Antibody Fv variants against a DUF4440 domain protein

The site on this DUF4440 domain-containing protein from Actinomycetes posed a problem of mixed chemistry. Its strands and loops presented aromatic side chains alongside acidic and basic ones, so an antibody had to cover nonpolar surface while accommodating charges of both signs. All the interfaces here were generated by computer, and every effect on binding was predicted from them, not measured.

Target sequence: MDSDQNDQSTESLRAAERRLQAAQLAADTATLDVLLDDRLVFTGPDGTLYRKSDDLELQKSGRQRLTRVDEEELTVLAVGTTGVTWFLGTVAGTFQGQEFASRVRYTRTWVHDGRAGWRVIAAHVTPV

Starting Fv: VH: EVQLVQSGAEVKKPGASVKVSCKASGYTFTSYRMHWVRQAPGQGLEWIGGILPKPGTTIYRRKFQGRVTMTADTSTSTVYMELSSLRSEDTAVYYCARHYRYAFDYWGQGTLVTVSS VL: DVQVTQSPSSLSASVGDRVTITCRSSQSRKSGVAISILSWYLHKPGKAPQLLIYETSNRASGVPDRFSGSGSGTDFTLTISSLQPEDFATYYCMQSMGLVATFGQGTKVEIK

This is the structural model for those sequences.
Amino acid sequence: MDSDQNDQSTESLRAAERRLQAAQLAADTATLDVLLDDRLVFTGPDGTLYRKSDDLELQKSGRQRLTRVDEEELTVLAVGTTGVTWFLGTVAGTFQGQEFASRVRYTRTWVHDGRAGWRVIAAHVTPV
Amino acid sequence: EVQLVQSGAEVKKPGASVKVSCKASGYTFTSYRMHWVRQAPGQGLEWIGGILPKPGTTIYRRKFQGRVTMTADTSTSTVYMELSSLRSEDTAVYYCARHYRYAFDYWGQGTLVTVSS
Amino acid sequence: DVQVTQSPSSLSASVGDRVTITCRSSQSRKSGVAISILSWYLHKPGKAPQLLIYETSNRASGVPDRFSGSGSGTDFTLTISSLQPEDFATYYCMQSMGLVATFGQGTKVEIK
């Protein structure tokens, strides 16, 4: 019976999601490199697919700089080594010097590697 | 029919505040964001910010942060914009506008705010 | 700071002329978080602005078919195929980046 393990997995996943939010706000590429799986495919708000390298390059170059990641809701589901998080909130910042803000739903799929912890393997953002 | 009806003209002295209202009708008030845009004499249109009436979440242009407050009253379907520490360059016509599909599809009639020393 | 630039700032034209107004954003790449969308407005003195074109090329309700919008990337165009007397006004483009909006400086279309 692993019900206590699922509760611990849920809380560790919640912590991973919030660590990701903090790393995005800080443009902390070292932490992003740990939290993002090399297989990551991210679907943007217009359906464009991005890979981990695309996201890291935006942060390293400063072409995108976040100033707000305001969580309104966070739903977390952990089942074995698979996790899903649903974020609702406002993300704001600059993209190539131009201000942007969007209220979004992020859905992220995570996998747990026993040594590395939780890593994002897929994500989708949609404006709300 | 969608209508946005704004409060009347205001004359203020520098350093004062002004609060402009925008009453909406003809649509579900809480389903659409309301934004404010102004035009100073001889100038173009300038976006100020916007509010989602429920839960009241706001986004302000950086230039106005600290001087502008937007609120909504869902019981009267009314949005308010308050601008404080007024200066002569705040003299403008202030418009509310409904935000739909990344554009402003319906506009209020405008409210002239005159700031004179 | 990134600007949305219209050209020309003003023009003189006669009824029946084809009029073209351009709007240029300094940004060519899409944000991974916010959608960048362009719209066009008509503004006459003493009246509220009027939405003409949303999402680059869609005419708003009640807008005559002589108005058309086009463009992609950083370059966008409003065309009036045959200018009418009621079309003498100032025209604005507006770029949204999600919830944030930036207007161009405007183009005044005057009778020749």
């Amino acid at each position: 019976m692993d019900s206590d393990q699922n509760d611990q997995s849920t809380e560790s996943l919640r912590a991973a999601e919030r660590r990701l939010q903090a790393a995005q706000l800080a443009a902390d590429t070292a932490t992003l490199d740990v939290l993002l799986d090399d297989r990551l495919v991210f679907t943007g708000p217009d359906g464009t697919l991005y890979r981990k390298s695309d996201d890291l390059e935006l942060q390293k170059s400063g072409r995108q700089r976040l100033t707000r990641v305001d969580e309104e809701e966070l739903t977390v589901l952990a089942v074995g080594t698979t996790g899903v998080t649903w974020f609702l909130g406002t993300v704001a910042g600059t993209f190539q010097g131009q201000e942007f803000a969007s209220r979004v739903r992020y859905t992220r799929t995570w996998v747990h590697d026993g040594r590395a912890g939780w890593r994002v393997i897929a994500a989708h953002v949609t404006p709300v | 029919e969608v209508q946005l009806v704004q409060s009347g003209a205001e004359v203020k002295k520098p350093g004062a505040s002004v609060k402009v209202s925008c009453k909406a009708s003809g649509y579900t008030f809480t389903s659409y964001r309301m934004h404010w845009v102004r035009q100073a004499p001889g100038q173009g249109l300038e976006w100020i910010g916007g509010i989602l009436p429920k839960p009241g979440t706001t986004i302000y242009r950086r230039k106005f942060q600290g001087r502008v407050t937007m609120t909504a009253d869902t019981s009267t379907s009314t949005v308010y914009m308050e601008l404080s520490s007024l200066r002569s360059e705040d003299t403008a016509v202030y418009y509310c506008a409904r935000h739909y599909r990344y554009a402003f599809d319906y506009w209020g009639q405008g409210t002239l705010v005159t700031v004179s020393s | 700071d990134v600007q949305v630039t219209q050209s020309p700032s003003s023009l003189s034209a006669s009824v029946g002329d084809r009029v073209t107004i351009t709007c240029r954003s300094s940004q060519s790449r899409k944000s991974g978080v916010a959608i960048s969308i362009l719209s066009w407005y008509l503004h006459k003195p003493g009246k509220a602005p009027q939405l003409l074109i949303y999402e680059t090329s869609n005419r708003a309700s009640g807008v005559p078919d002589r108005f058309s919008g086009s463009g992609s990337g950083t370059d966008f165009t409003l065309t009036i195929s045959s200018l009418q007397p009621e079309d003498f006004a100032t025209y604005y483009c507006m770029q949204s980046m999600g919830l944030v909006a930036t207007f161009g400086q405007g183009t005044k279309v005057e009778i020749k």

HC and LC mark the antibody's heavy and light chains, each numbered sequentially. Initially the light chain made most of the contacts, around target P45, D46 and the stretch from F95 to S102. Each variant was made from, and compared with, the working design, the best up to that point.

The variant with LC S31G and LC V33S was predicted to be a far weaker binder than the start. In CDR-L1, the serine had hydrogen-bonded to target Q64 and touched F95, while the valine lay against target V91 and F100. The variant could not be placed reliably. Lost nonpolar contact and a looser loop were both plausible causes, but could not be separated.

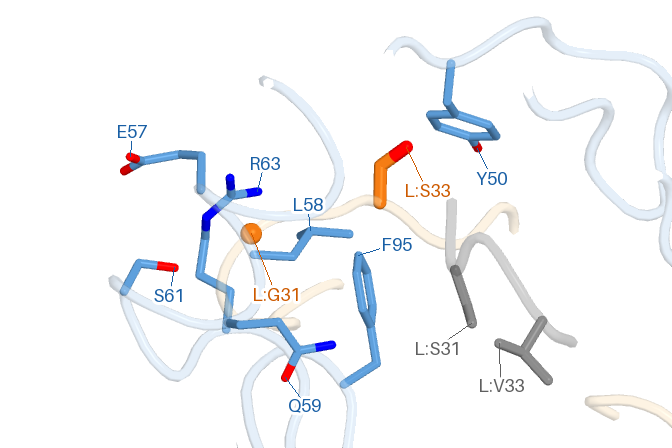
LC S31G and LC V33S laid onto the earlier pose near target Y50, R63 and F95, with old side chains gray, new ones orange and target residues blue. The close-ups each come from a single predicted structure, whose polar contacts are dashed; the text counts only contacts that most of the models share.

HC R33F seemed to help predicted binding. The CDR-H1 arginine had hydrogen-bonded to the backbone of target V128, but sat close to another positive charge, target R103. Phenylalanine instead rested against R103, probably replacing repulsion with useful packing. Elsewhere, HC S31, T57 and Y102 gained contacts with target R103, T90 and P127, respectively. LC Q95 lost its hydrogen bond to target Q98, and LC R29 no longer neighboured the like charge of target R63. This became the working design.

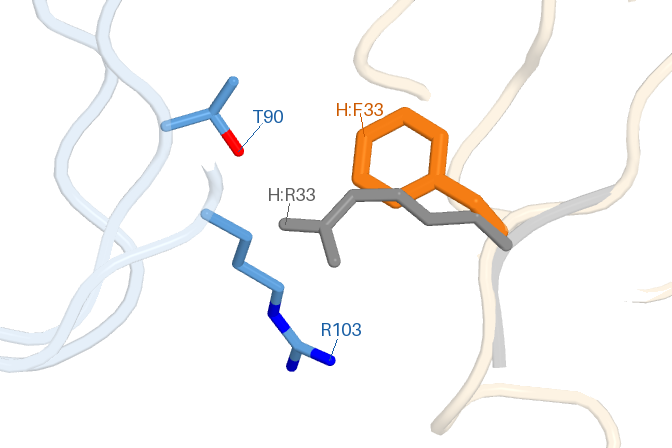
HC R33F beside target T90 and R103, with the old binder laid onto the new pose.

The LC G98S variant was expected to lose much of its affinity. This CDR-L3 glycine had only grazed target A101, yet serine left no dependable binding arrangement. The contacts did not explain that; perhaps the loop needed glycine's backbone freedom or had no room for a side chain.

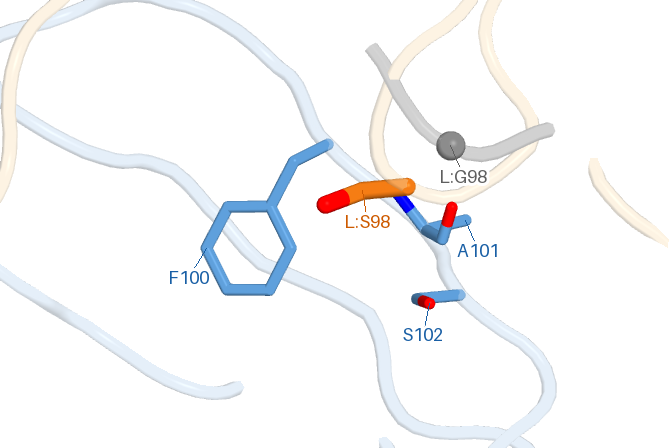
LC G98S laid onto the earlier pose, with target F100, A101 and S102.

Combining HC L52H with LC G98S was computed to be strongly affinity-reducing. The CDR-H2 leucine had lain against target E72 and R103, and the variant had no convincing placement. Since LC G98S was so damaging alone, this said little about histidine.

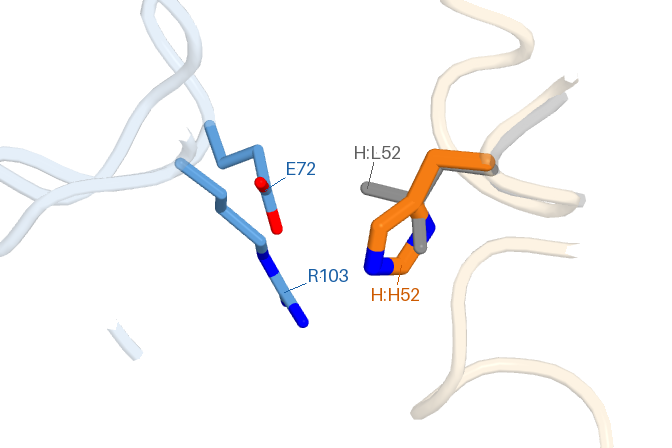
HC L52H laid onto the earlier pose, with target E72 and R103.

HC T58I with LC V100A gave a far weaker predicted binder. The CDR-H2 threonine had made a backbone hydrogen bond with target R68, and the CDR-L3 valine had covered target E99, F100 and A101. No reliable complex emerged. Alanine may have removed packing, or isoleucine may have disturbed its loop.

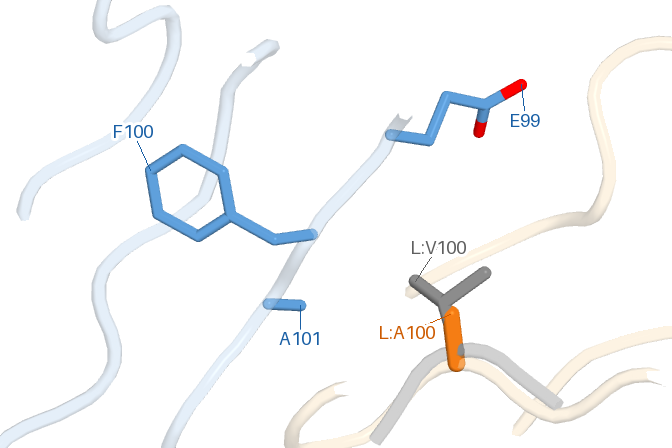
LC V100A superposed on the earlier pose, beside target E99, F100 and A101.

HC L52R with LC V33T seemed to hurt modelled binding badly. Arginine put a positive charge where leucine had touched target E72 and R103. Threonine put a hydroxyl where valine had nestled among target V91, F100 and Y106, with a backbone hydrogen bond to S102. Either could have been unwelcome, though there was no trustworthy structure to check.

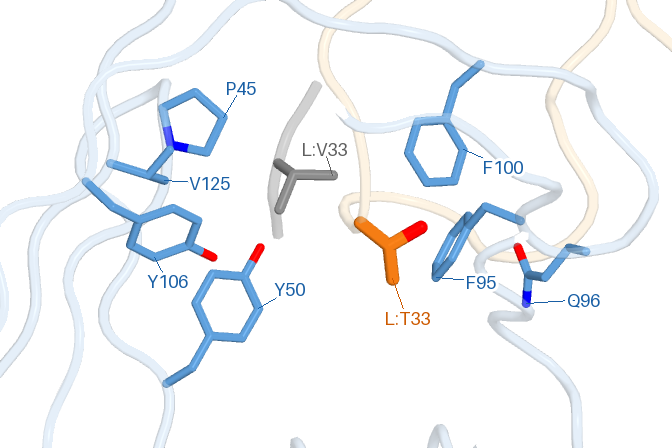
LC V33T laid onto the earlier pose, among target P45, F95, F100 and Y106.

The variant with HC Y102F and LC V33I was expected to keep about the same affinity. In CDR-H3, phenylalanine touched target P127 as tyrosine had, suggesting the hydroxyl was dispensable. Isoleucine retained target V91 and F100 and reached Q64, but lost the Y106 and S102 contacts. Neither mutation was carried forward.

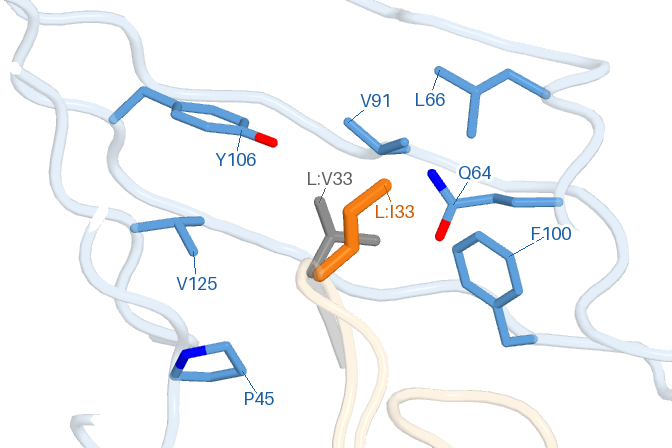
LC V33I with target Q64, V91, F100 and Y106.

HC S31K with LC I35Y was predicted to be sharply affinity-reducing. The CDR-H1 serine had formed a backbone hydrogen bond with target R103, and the CDR-L1 isoleucine had leaned on target P45 and D46. The variant's placement was uncertain. Lysine may have been repelled by R103, or tyrosine may have crowded the target loop.

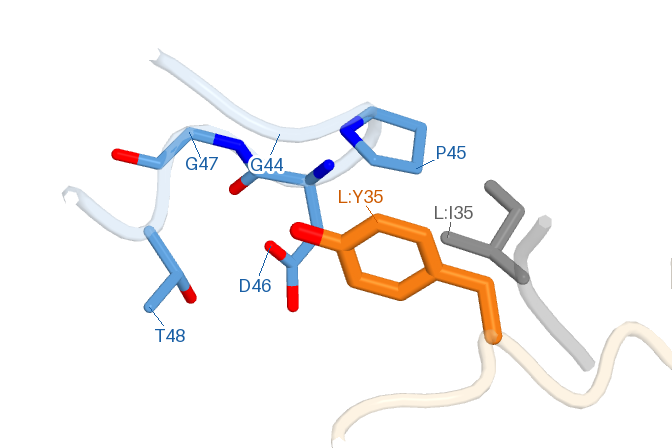
LC I35Y laid onto the earlier pose, along target G44 to T48.

LC R29Y made a far weaker binder in the prediction. This CDR-L1 arginine had rested on target F95 and Q96, and with tyrosine no clear pose was found. Those contacts offered no obvious reason for the loss.

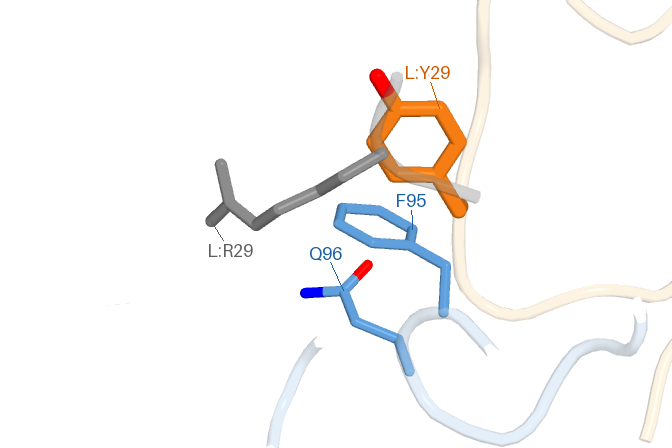
LC R29Y superposed on the earlier pose, beside target F95 and Q96.

HC S31Y with LC S31Y appeared to hurt computed binding severely. The HC serine had its backbone hydrogen bond with target R103, and the LC serine touched target F95. The variant could not be positioned with confidence, possibly because one or both rings were too bulky.

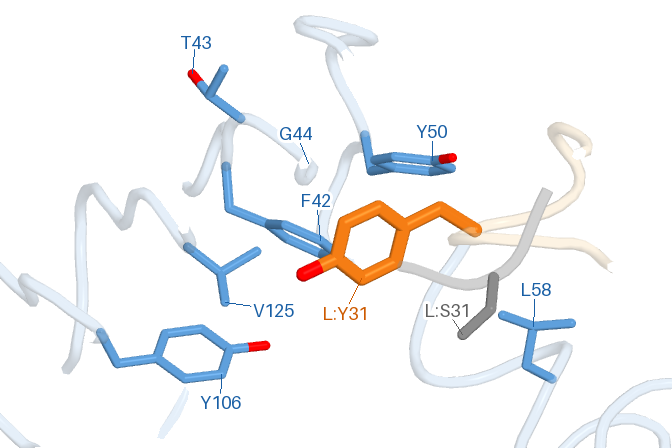
LC S31Y laid onto the earlier pose, near target F42, Y50, L58 and Y106.

The variant with HC P55T and LC M97F was expected to gain affinity. In CDR-L3, methionine had touched target F100 and shared a backbone hydrogen bond with A101. Phenylalanine lost that bond but contacted both F95 and F100, plausibly forming an aromatic cluster. In CDR-H2, threonine kept proline's contact with target E72, while neighbouring HC K54 gained salt bridges to target E72 and E73, perhaps because the loop was freer. LC A34 and I35 lost contacts with target F100 and P45, respectively. Both mutations entered the working design, and neither could be credited alone.

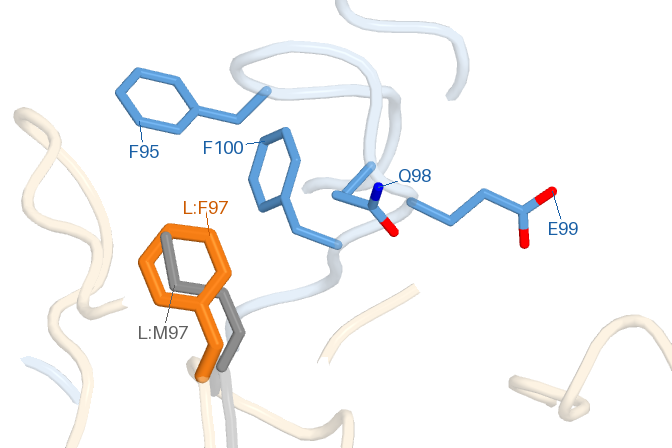
LC M97F with target F95, Q98, E99 and F100.

HC S31D with LC R29L was predicted to be affinity-enhancing. The contacts were unchanged: aspartate kept the backbone hydrogen bond with target R103, and leucine lay against target F95 and Q98 as arginine had. A negative charge near R103 could have helped, as could a nonpolar side chain beside F95. Both were carried forward.

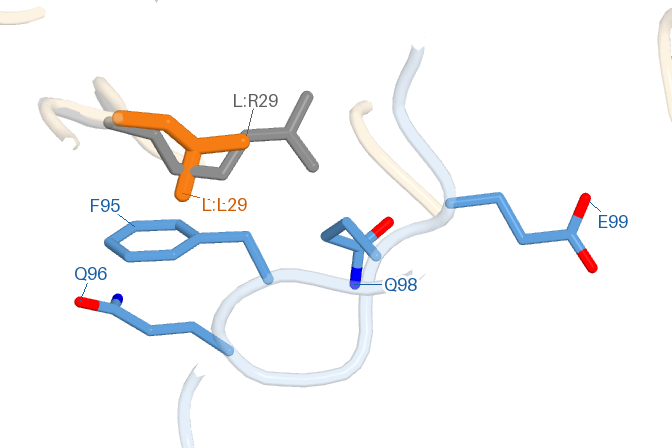
LC R29L with target F95, Q96, Q98 and E99.

LC I35V was modelled as an about equally effective binder. Isoleucine touched target P45 and D46 in this working design, whereas the shorter valine reached only D46, so the P45 contact apparently mattered little. Isoleucine stayed.

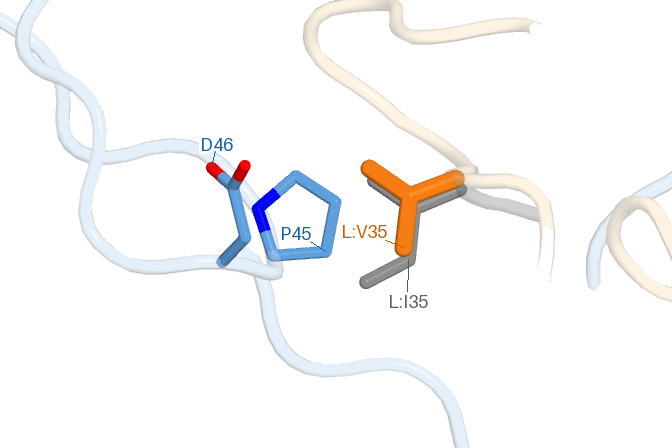
LC I35V with target P45 and D46.

LC F97R with LC G98R seemed to hurt predicted binding greatly. The phenylalanine had bridged target F95 and F100, and the glycine had brushed target A101 and S102. No credible complex remained. Charge against the aromatic pair was a likely problem, but losing the glycine might have sufficed, as it had with serine.

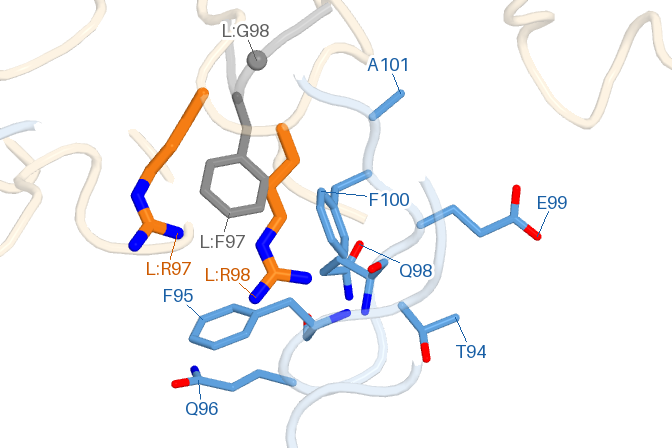
LC F97R and LC G98R laid onto the earlier pose, near target F95, Q98, F100 and A101.

The LC L29Y variant was expected to roughly keep the working design's affinity. Tyrosine retained leucine's contacts with target F95 and Q98 and added Q96, while LC F97 also reached target Q98. Leucine stayed. Tyrosine here had been very costly before HC P55T, HC S31D and LC M97F were present, so its effect apparently depended on the surrounding sequence.

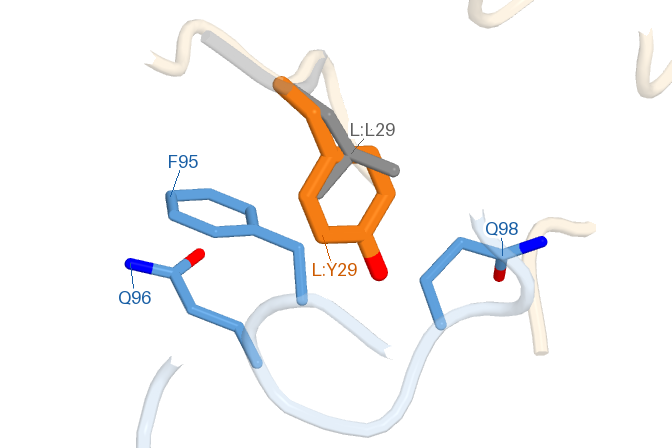
LC L29Y with target F95, Q96 and Q98.

The best design overall carried HC S31D, R33F and P55T with LC R29L and M97F. It had a confidently modelled interface and was predicted to bind far better than the start.

Final Fv: VH: EVQLVQSGAEVKKPGASVKVSCKASGYTFTDYFMHWVRQAPGQGLEWIGGILPKTGTTIYRRKFQGRVTMTADTSTSTVYMELSSLRSEDTAVYYCARHYRYAFDYWGQGTLVTVSS VL: DVQVTQSPSSLSASVGDRVTITCRSSQSLKSGVAISILSWYLHKPGKAPQLLIYETSNRASGVPDRFSGSGSGTDFTLTISSLQPEDFATYYCMQSFGLVATFGQGTKVEIK

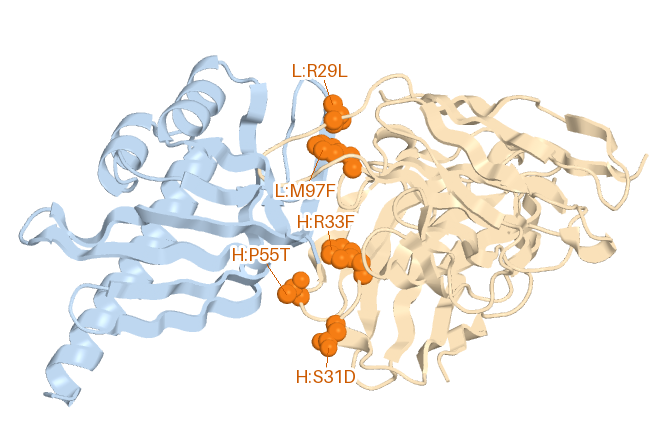
The final complex, with the target pale blue, the binder pale orange and side chains that differ from the start as orange spheres.

For this target, the predictions favored nonpolar light-chain packing around target F95 and F100: phenylalanine at LC 97, valine or isoleucine at LC 33, valine at LC 100, and leucine at LC 29, where tyrosine served only in the later background. They favored glycine at LC 98, beside the backbone hydrogen bond from LC L99 to target A101. Near target D46, which formed a salt bridge with LC K30, either isoleucine or valine suited LC 35.

On the heavy chain, they favored surrounding target R103 with phenylalanine at HC 33, leucine at HC 52 and aspartate at HC 31, while HC K54, next to threonine at HC 55, paired with target E72 and E73. They argued against replacing LC G98 or keeping arginine at HC 33. Less certainly, because those mutations came in pairs, they disfavored positive charge at HC 31 or 52, polar substitutions at LC 33 or 97, and bulky rings at LC 35 or position 31 of either chain.